How does a protein grip a surface where polar and greasy groups sit side by side? That was the problem posed by our target, a bacterial PTS EIIA type-4 domain-containing protein. Its helices offered threonine, asparagine, histidine and cysteine, while adjoining loops added leucine and isoleucine.

The target sequence: MVRVVVVAHDDLASHFLKSAEELLGTMEGVYARDFTRRQSTGELVDELGKLVDLSGGDDVFILTDFLGGSPCNCACHFIAKNNVWIISGVNLPMLIEIMMKKDKMPPAELCEVVIKAARDSIADVCAKFLEGVGARADETKGAS

The starting binder, a nanobody: EVQLVESGGGLVQAGGSLRLSCVASGITVADHDLAWYRQPPGNERDWVATIEDEELIYADSVKGRFTVSRDNAKNTLYLQMNSLEPEDTATYYCWDFQTFIWGQGTLVTVSS

Here is the predicted structure of the unmutated complex.
């Protein structure tokens, strides 16, 4: 069973998981770890190490809030393990996608699919609206 | 171009010591978070030690025996390895958290 761990600053990881579970229901093998100011990076590394060890060699996807932050750097202590996959820039679509698909494809394919879903969810919504307005409006109506 | 070059590996008897060096170019060691990893023969690469800001973090297997440090004037990361055991035999790599660049590695062989 593929395991998923969300790791982020403050209570962000816990609330990402709570929101996803309200949409999809509780799912086995999905965890959240919050990195608060009361915790050292060494303590977070120890916590993540326990989760990686408990996987028993099953693939572990670690989703972090942003590249270069302490949650991501702590996850990178495990980056050379063959069963560990790390994706930064978690958003709710990323988490939903991996929860739905984590046991349905090889992990390298899962990584690509999940990143694409996350990126595809990010849009300049105003620009998309203006493209639609511009396509329907002719040149006499002004700037598009 | 970012480059990390490890050196100082070699053959050493159990109980002995070595100091590994990682000379950086294209980055300033003082401004980066850096780590040592090792790859035992036929095995995956494992984390050894990290220097992140002022925090030094060690894998349990090397705590008390290995020390990571840096010399900012020489733009160099060090790994001091003491009380070496045959299980420490590996190729040792330095790694930069910000650029994701690995060095080419330096081989350490610890004989009984």
């Amino acid at each position: 069973m593929v395991r998923v761990v969300v790791v982020a600053h403050d209570d962000l990881a816990s609330h990402f998981l709570k929101s996803a579970e309200e949409l999809l229901g509780t799912m086995e093998g999905v965890y959240a770890r919050d990195f608060t100011r009361r915790q050292s990076t060494g303590e977070l590394v120890d916590e993540l190490g326990k989760l990686v060890d408990l996987s028993g060699g099953d693939d572990v996807f670690i989703l972090t809030d942003f590249l270069g932050g302490s949650p991501c750097n702590c996850a990178c202590h495990f980056i050379a393990k063959n069963n560990v996959w790390i994706i930064s820039g978690v958003n709710l679509p990323m988490l939903i996608e991996i929860m739905m698909k984590k046991d349905k494809m090889p992990p390298a394919e899962l990584c690509e699919v999940v990143i694409k879903a996350a990126r595809d969810s990010i849009a300049d919504v105003c620009a998309k609206f203006l493209e639609g307005v511009g396509a329907r409006a002719d040149e006499t109506k002004g700037a598009s | 171009e970012v480059q990390l070059v490890e050196s100082g590996g070699g053959l050493v008897q159990a109980g002995g010591s070595l100091r590994l060096s990682c000379v950086a170019s294209g980055i300033t060691v003082a401004d980066h978070d850096l780590a040592w990893y090792r790859q035992p023969p036929g095995n995956e690469r494992d984390w050894v030690a990290t220097i992140e800001d002022e925090e030094l973090i060690y894998a349990d297997s090397v705590k008390g025996r290995f020390t990571v440090s840096r010399d900012n004037a020489k733009n160099t990361l060090y790994l001091q390895m003491n009380s070496l055991e045959p299980e420490d035999t590996a190729t040792y790599y330095c790694w930069d958290f910000q650029t994701f660049i690995w060095g080419q590695g330096t081989l350490v062989t610890v004989s009984s």

Every structure and binding effect here was inferred by computation, and none was measured. Numbering runs sequentially along each chain. Each trial mutated the parent sequence, meaning the best binder up to that point.

The first trial, Glu52Ser/Phe97Tyr/Phe100Asn, was a predicted regression from the parent sequence. In CDR3, Phe97 had rested against target Asn73, Cys76 and His77, and Phe100 against target Leu67 and Ile79, while Glu52 in CDR2 only grazed the surface. The variant could not be placed reliably, so lost hydrophobic contact at position 100 was only a plausible cause.

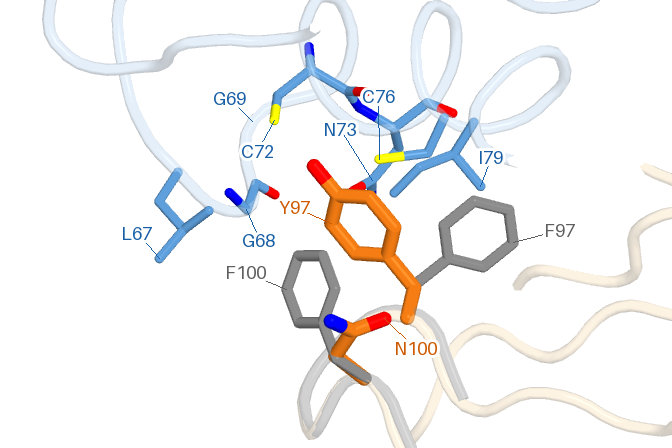
Phe97Tyr/Phe100Asn is overlaid on the parent pose near target Leu67, Asn73, Cys76 and Ile79, with old side chains gray, new ones orange and target residues blue. The close-ups each come from a single predicted structure, whose polar contacts are dashed; the text counts only contacts that most of the models share.

The Glu55Asp/Ile57Trp change hurt predicted binding. In CDR2, Glu55 had hydrogen-bonded to target Thr41 and the Gly42 backbone, with Ile57 lying against both residues. No dependable complex emerged. Aspartate may have been too short, or tryptophan too bulky.

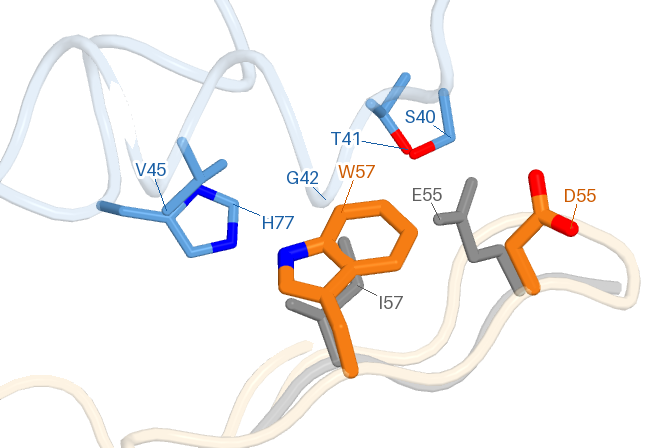
Glu55Asp/Ile57Trp is shown beside target Ser40, Thr41, Gly42 and Val45.

When Ile57Gln/Phe97Val/Phe100Tyr was modeled, the complex was destabilized, and its geometry became uncertain. A polar amide replaced the hydrocarbon beside target Thr41 and Gly42, the ring against target His77 disappeared, and the ring beside target Ile79 gained a hydroxyl. Their effects could not be separated.

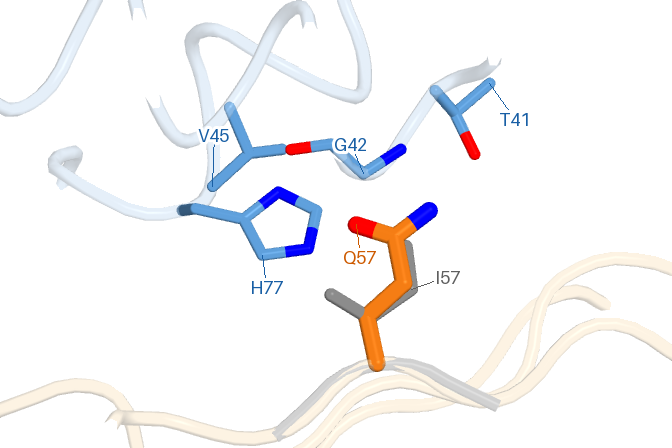
Ile57Gln is overlaid on the parent pose near target Thr41, Gly42 and Val45.

Ile57Thr/Phe100Met probably left the binder holding less tightly, by the prediction. Threonine offered less hydrocarbon to target Thr41 and Gly42, and methionine replaced the flat ring against target Leu67 and Ile79 with a flexible chain. With no trustworthy structure, poorer packing remained a guess.

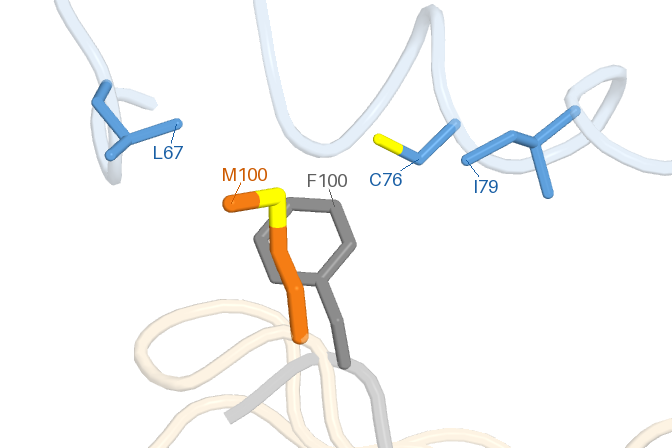
Phe100Met is shown with target Leu67, Cys76 and Ile79.

The next trial, Thr50Ser/Phe100Tyr, was a predicted improvement on the parent sequence. In CDR2, Ser50 lost threonine's hydrogen bond to target His77 and scarcely reached it. However, binder Glu52 now hydrogen-bonded to that histidine, and both Glu52 and Ile57 leaned on it. Tyr100 kept target Ile79 and exchanged Leu67 for Cys76. Perhaps the smaller serine let its neighbors approach, though either mutation could have supplied the gain. Both were carried forward.

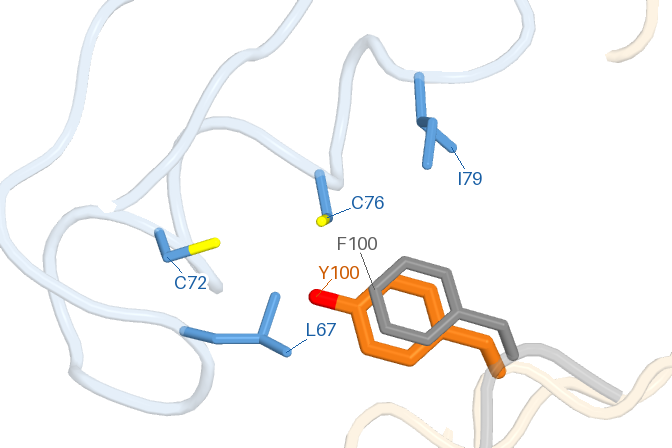
Phe100Tyr is shown with target Leu67, Cys76 and Ile79.

The Ser50Lys/Glu52Tyr/Phe97Tyr change badly hurt predicted binding. All three positions had bordered target His77, and all three grew, while the hydrogen-bonding carboxylate of Glu52 was removed. Crowding seemed likely, but there was no reliable arrangement to inspect.

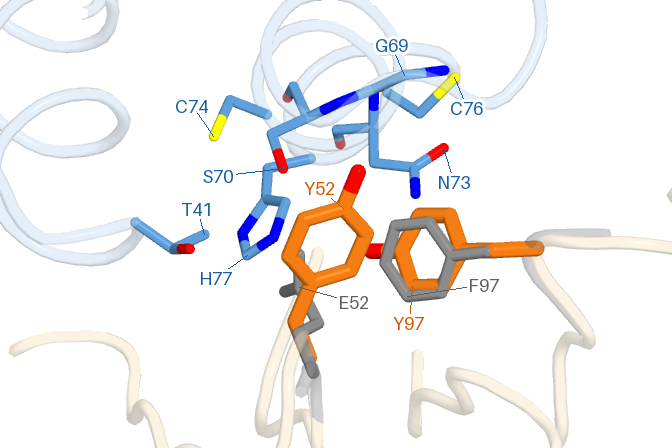
Glu52Tyr/Phe97Tyr is overlaid on the parent pose near target Asn73, Cys76 and His77.

When His32Gln/Asp33Ser/Glu52Gln was modeled, the complex was stabilized. Where glutamate had engaged target His77, Gln52 nestled among target Thr41, Asn73, Cys74 and His77 and hydrogen-bonded to the Ser70 backbone. Binder Ser50 gained a hydrogen bond to target His77, and binder Asp53 to target Ser70, although Ile57 left the histidine.

An amide can donate hydrogen bonds, as a carboxylate cannot, and is cheaper to bury, which may explain the fit. Neither Gln32 nor Ser33, in CDR1, held a steady contact, but an indirect contribution remained possible. All three mutations entered the parent sequence.

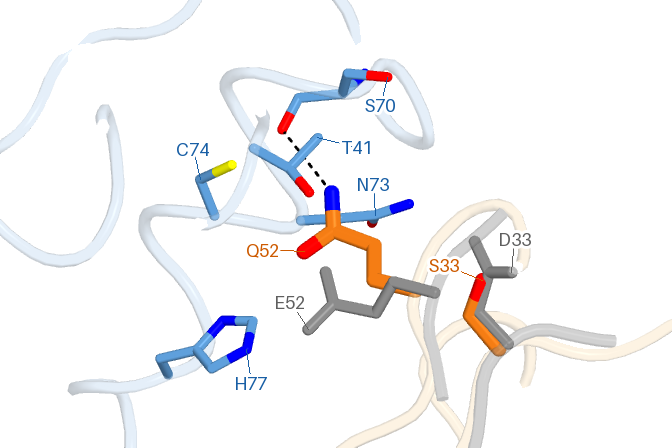
Asp33Ser/Glu52Gln is shown with target Thr41, Ser70, Asn73, Cys74 and His77.

Gln32His/Gln52His/Glu54Asp was expected to leave the binder holding far less tightly. His52 hydrogen-bonded to target His77 but gave up glutamine's other contacts, and binder Asp53 lost its bond to target Ser70. Positions 32 and 54 had no lasting contact before or after, so suspicion fell on the rigid ring at 52, without proof.

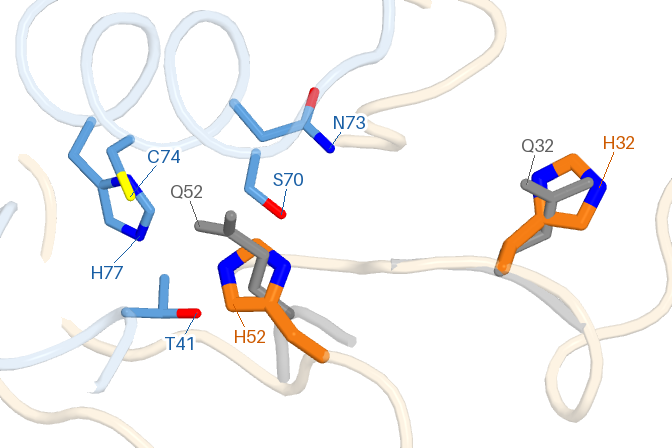
Gln32His/Gln52His is shown with target Ser70, Asn73 and His77.

The Gln52Asp/Tyr100Phe trial was a large predicted regression. Asp52 merely brushed target Thr41 and Asn73, with no bond to the Ser70 backbone. Phe100 kept target Ile79 and moved from Cys76 to Leu67. A short, charged side chain seemed a poor substitute for glutamine, though the lost tyrosine hydroxyl might also have mattered.

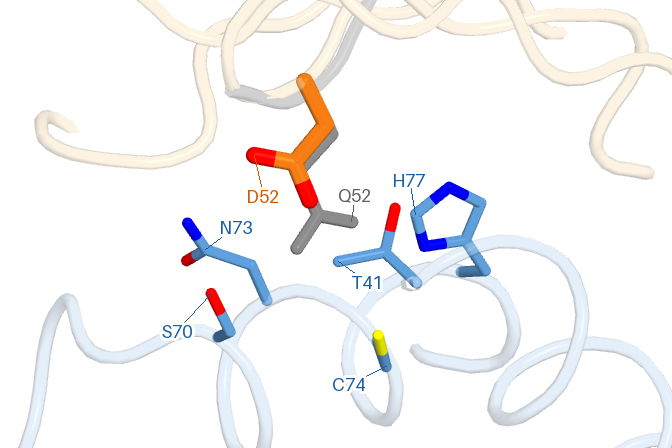
Gln52Asp is shown with target Thr41, Ser70 and Asn73.

The Ser50Asp/Glu55Lys change sharply weakened computed binding, leaving no convincing complex. Ser50 had hydrogen-bonded to target His77, and Glu55 to target Thr41 and the backbone of Thr41 and Gly42. Lysine's charged side chain cannot accept such bonds, and aspartate may have been costly to bury beside the histidine.

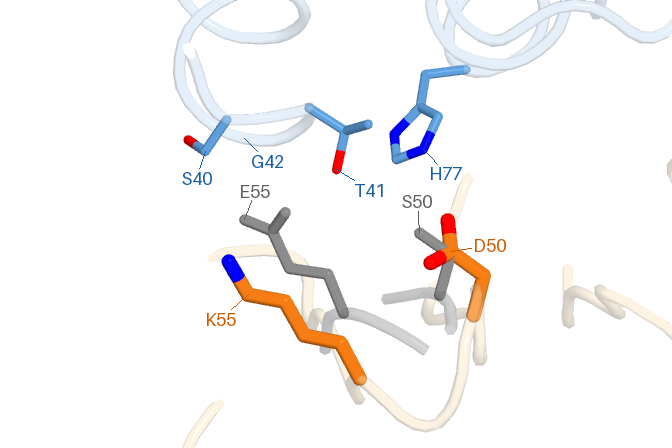
Ser50Asp/Glu55Lys is shown with target Thr41, Gly42 and His77.

When Gln52Tyr/Trp95Val/Tyr100Leu was modeled, the complex was strongly destabilized, and the binder's position was unresolved. A bulky ring replaced the amide that had reached target Ser70, while two CDR3 rings that had touched target Cys76 became smaller aliphatic groups. This may have overfilled one patch and underfilled another.

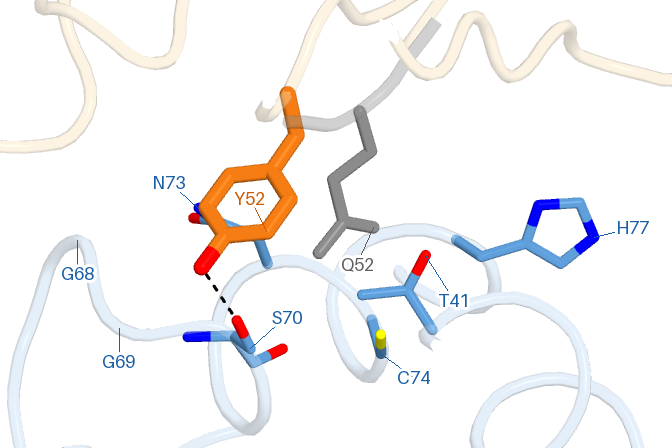
Gln52Tyr is shown with target Thr41, Ser70, Asn73 and Cys74.

Ile57Phe/Trp95Phe was predicted to leave the binder much more loosely attached. Ile57 had lain on target Thr41 and Gly42, and Trp95 on target Cys76. No reliable structure showed what replaced those contacts, but an aromatic ring at 57 may have fitted poorly so close to the target's helix backbone.

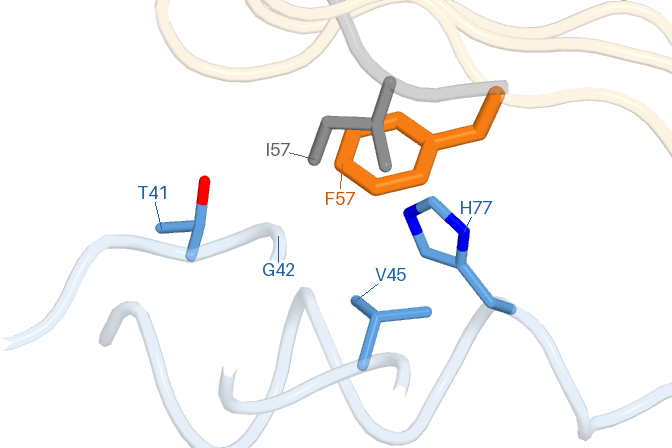
Ile57Phe is shown with target Thr41, Gly42 and Val45.

The Ile57Val/Tyr100Asn trial fell far behind the parent sequence in predicted binding. Val57 kept target Gly42 and traded Thr41 for Val45. Asn100 lost tyrosine's hold on target Cys76 and Ile79 and found no steady partner. A new hydrogen bond from binder Tyr37 to the target His77 backbone apparently could not offset the lost packing.

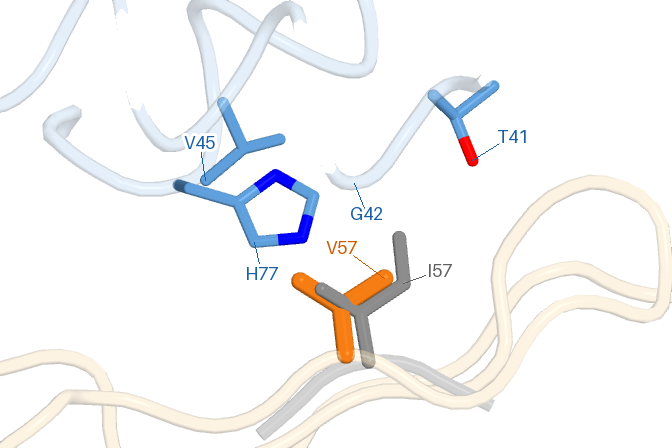
Ile57Val is shown with target Thr41, Gly42 and Val45.

The Ser50Leu/Ile57Tyr/Phe97Tyr change greatly hurt modeled binding. Leucine removed the hydroxyl bonded to target His77, while the tyrosines added bulk and polarity where the old side chains had met target Gly42 and Cys76. The binder could not be positioned with confidence, so crowding was again only an inference.

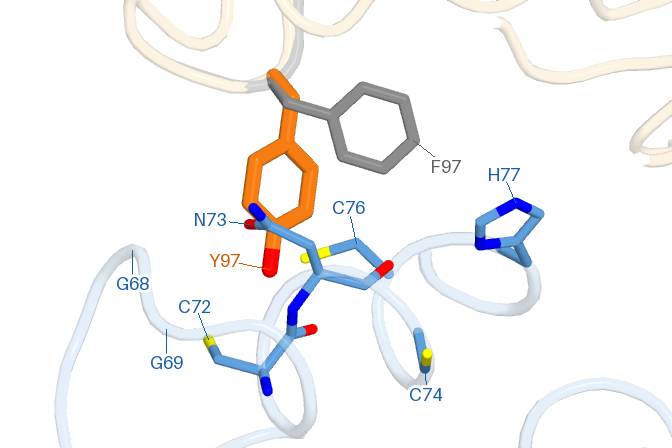
Phe97Tyr is overlaid on the parent pose near target Asn73, Cys76 and His77.

When Gln52Leu/Tyr100Phe was modeled, the complex was destabilized. Leu52 preserved packing against target Thr41, Asn73 and Cys74, but lost His77 and the Ser70 backbone bond. Phe100 kept target Cys76 and exchanged Ile79 for Leu67. This variant differed from Gln52Asp/Tyr100Phe only at position 52 and suffered less, suggesting that filling that space with an uncharged group had value even without a hydrogen bond.

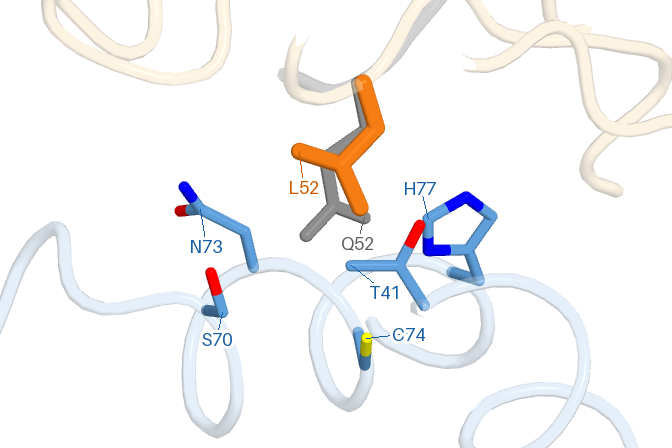
Gln52Leu is shown with target Thr41, Ser70, Asn73 and Cys74.

Val29Ile/Trp95Met was predicted to leave the binder holding more tightly. Tryptophan had touched target Cys76, whereas Met95 lay against target Ile79. Binder Trp102 took over from Tyr37 against target Ala80, and binder Ser50 settled onto target His77. Flexible methionine may have allowed this repacking. Position 29 in CDR1 made no steady contact either way, though it could have acted indirectly. Both mutations were kept.

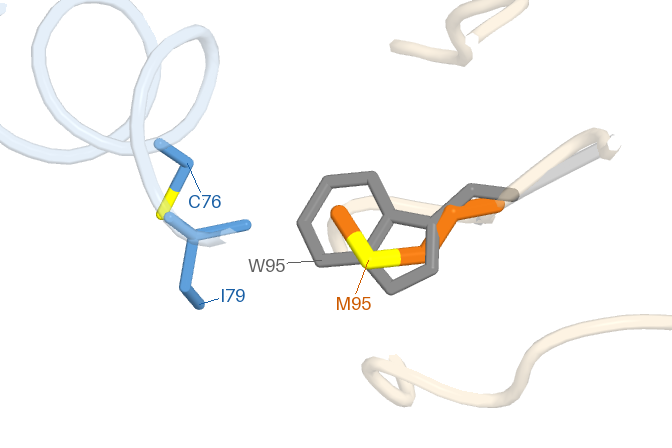
Trp95Met is shown with target Cys76 and Ile79.

That gave the best design overall, Val29Ile/His32Gln/Asp33Ser/Thr50Ser/Glu52Gln/Trp95Met/Phe100Tyr. Its predicted binding was far better than that of the starting nanobody, although confidence in its interface was only moderate.

The final sequence: EVQLVESGGGLVQAGGSLRLSCVASGITIADQSLAWYRQPPGNERDWVASIQDEELIYADSVKGRFTVSRDNAKNTLYLQMNSLEPEDTATYYCMDFQTYIWGQGTLVTVSS

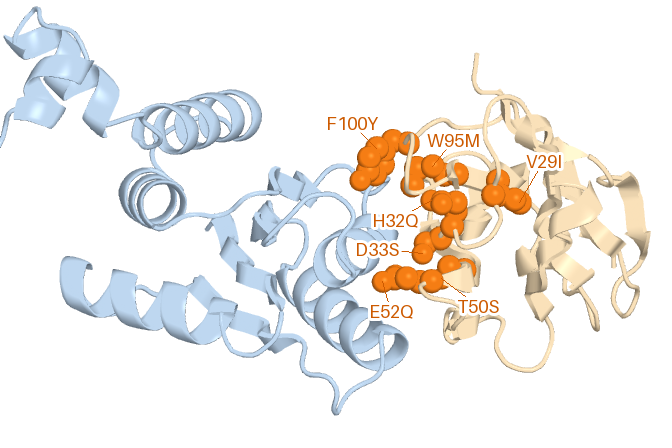
The whole final complex is shown with the target pale blue, the binder pale orange and side chains that differ from the start as orange spheres.

So what did this target want from a binder? In CDR2, the predictions favored a small hydroxyl at 50 beside target His77, and a neutral glutamine at 52 that packed against target Thr41 and Asn73 while bonding to the Ser70 and Cys74 backbone. They favored retaining Asp53 by target Ser70, Glu55 as an acceptor for target Ser40, Thr41 and Gly42, and isoleucine at 57 over target Thr41, Gly42 and Val45.

In CDR3, they favored hydrophobic coverage: Met95 on target Ile79, Phe97 on target Asn73, Cys76 and His77, and Tyr100 on target Leu67 and Cys76. Unmutated framework residues completed the interface, including Tyr37 bonded to the target Cys76 backbone, Trp47 on target Val45 and His77, and binder Glu44 and Asp46 in salt bridges with target Lys81.

The predictions disfavored designs with bulk or charge at 50, rings or short side chains at 52, a shortened or reversed charge at 55, replacements for Ile57 or Phe97, or no ring at 100. Because every trial combined mutations, these preferences were firmer for the combinations than for any single side chain.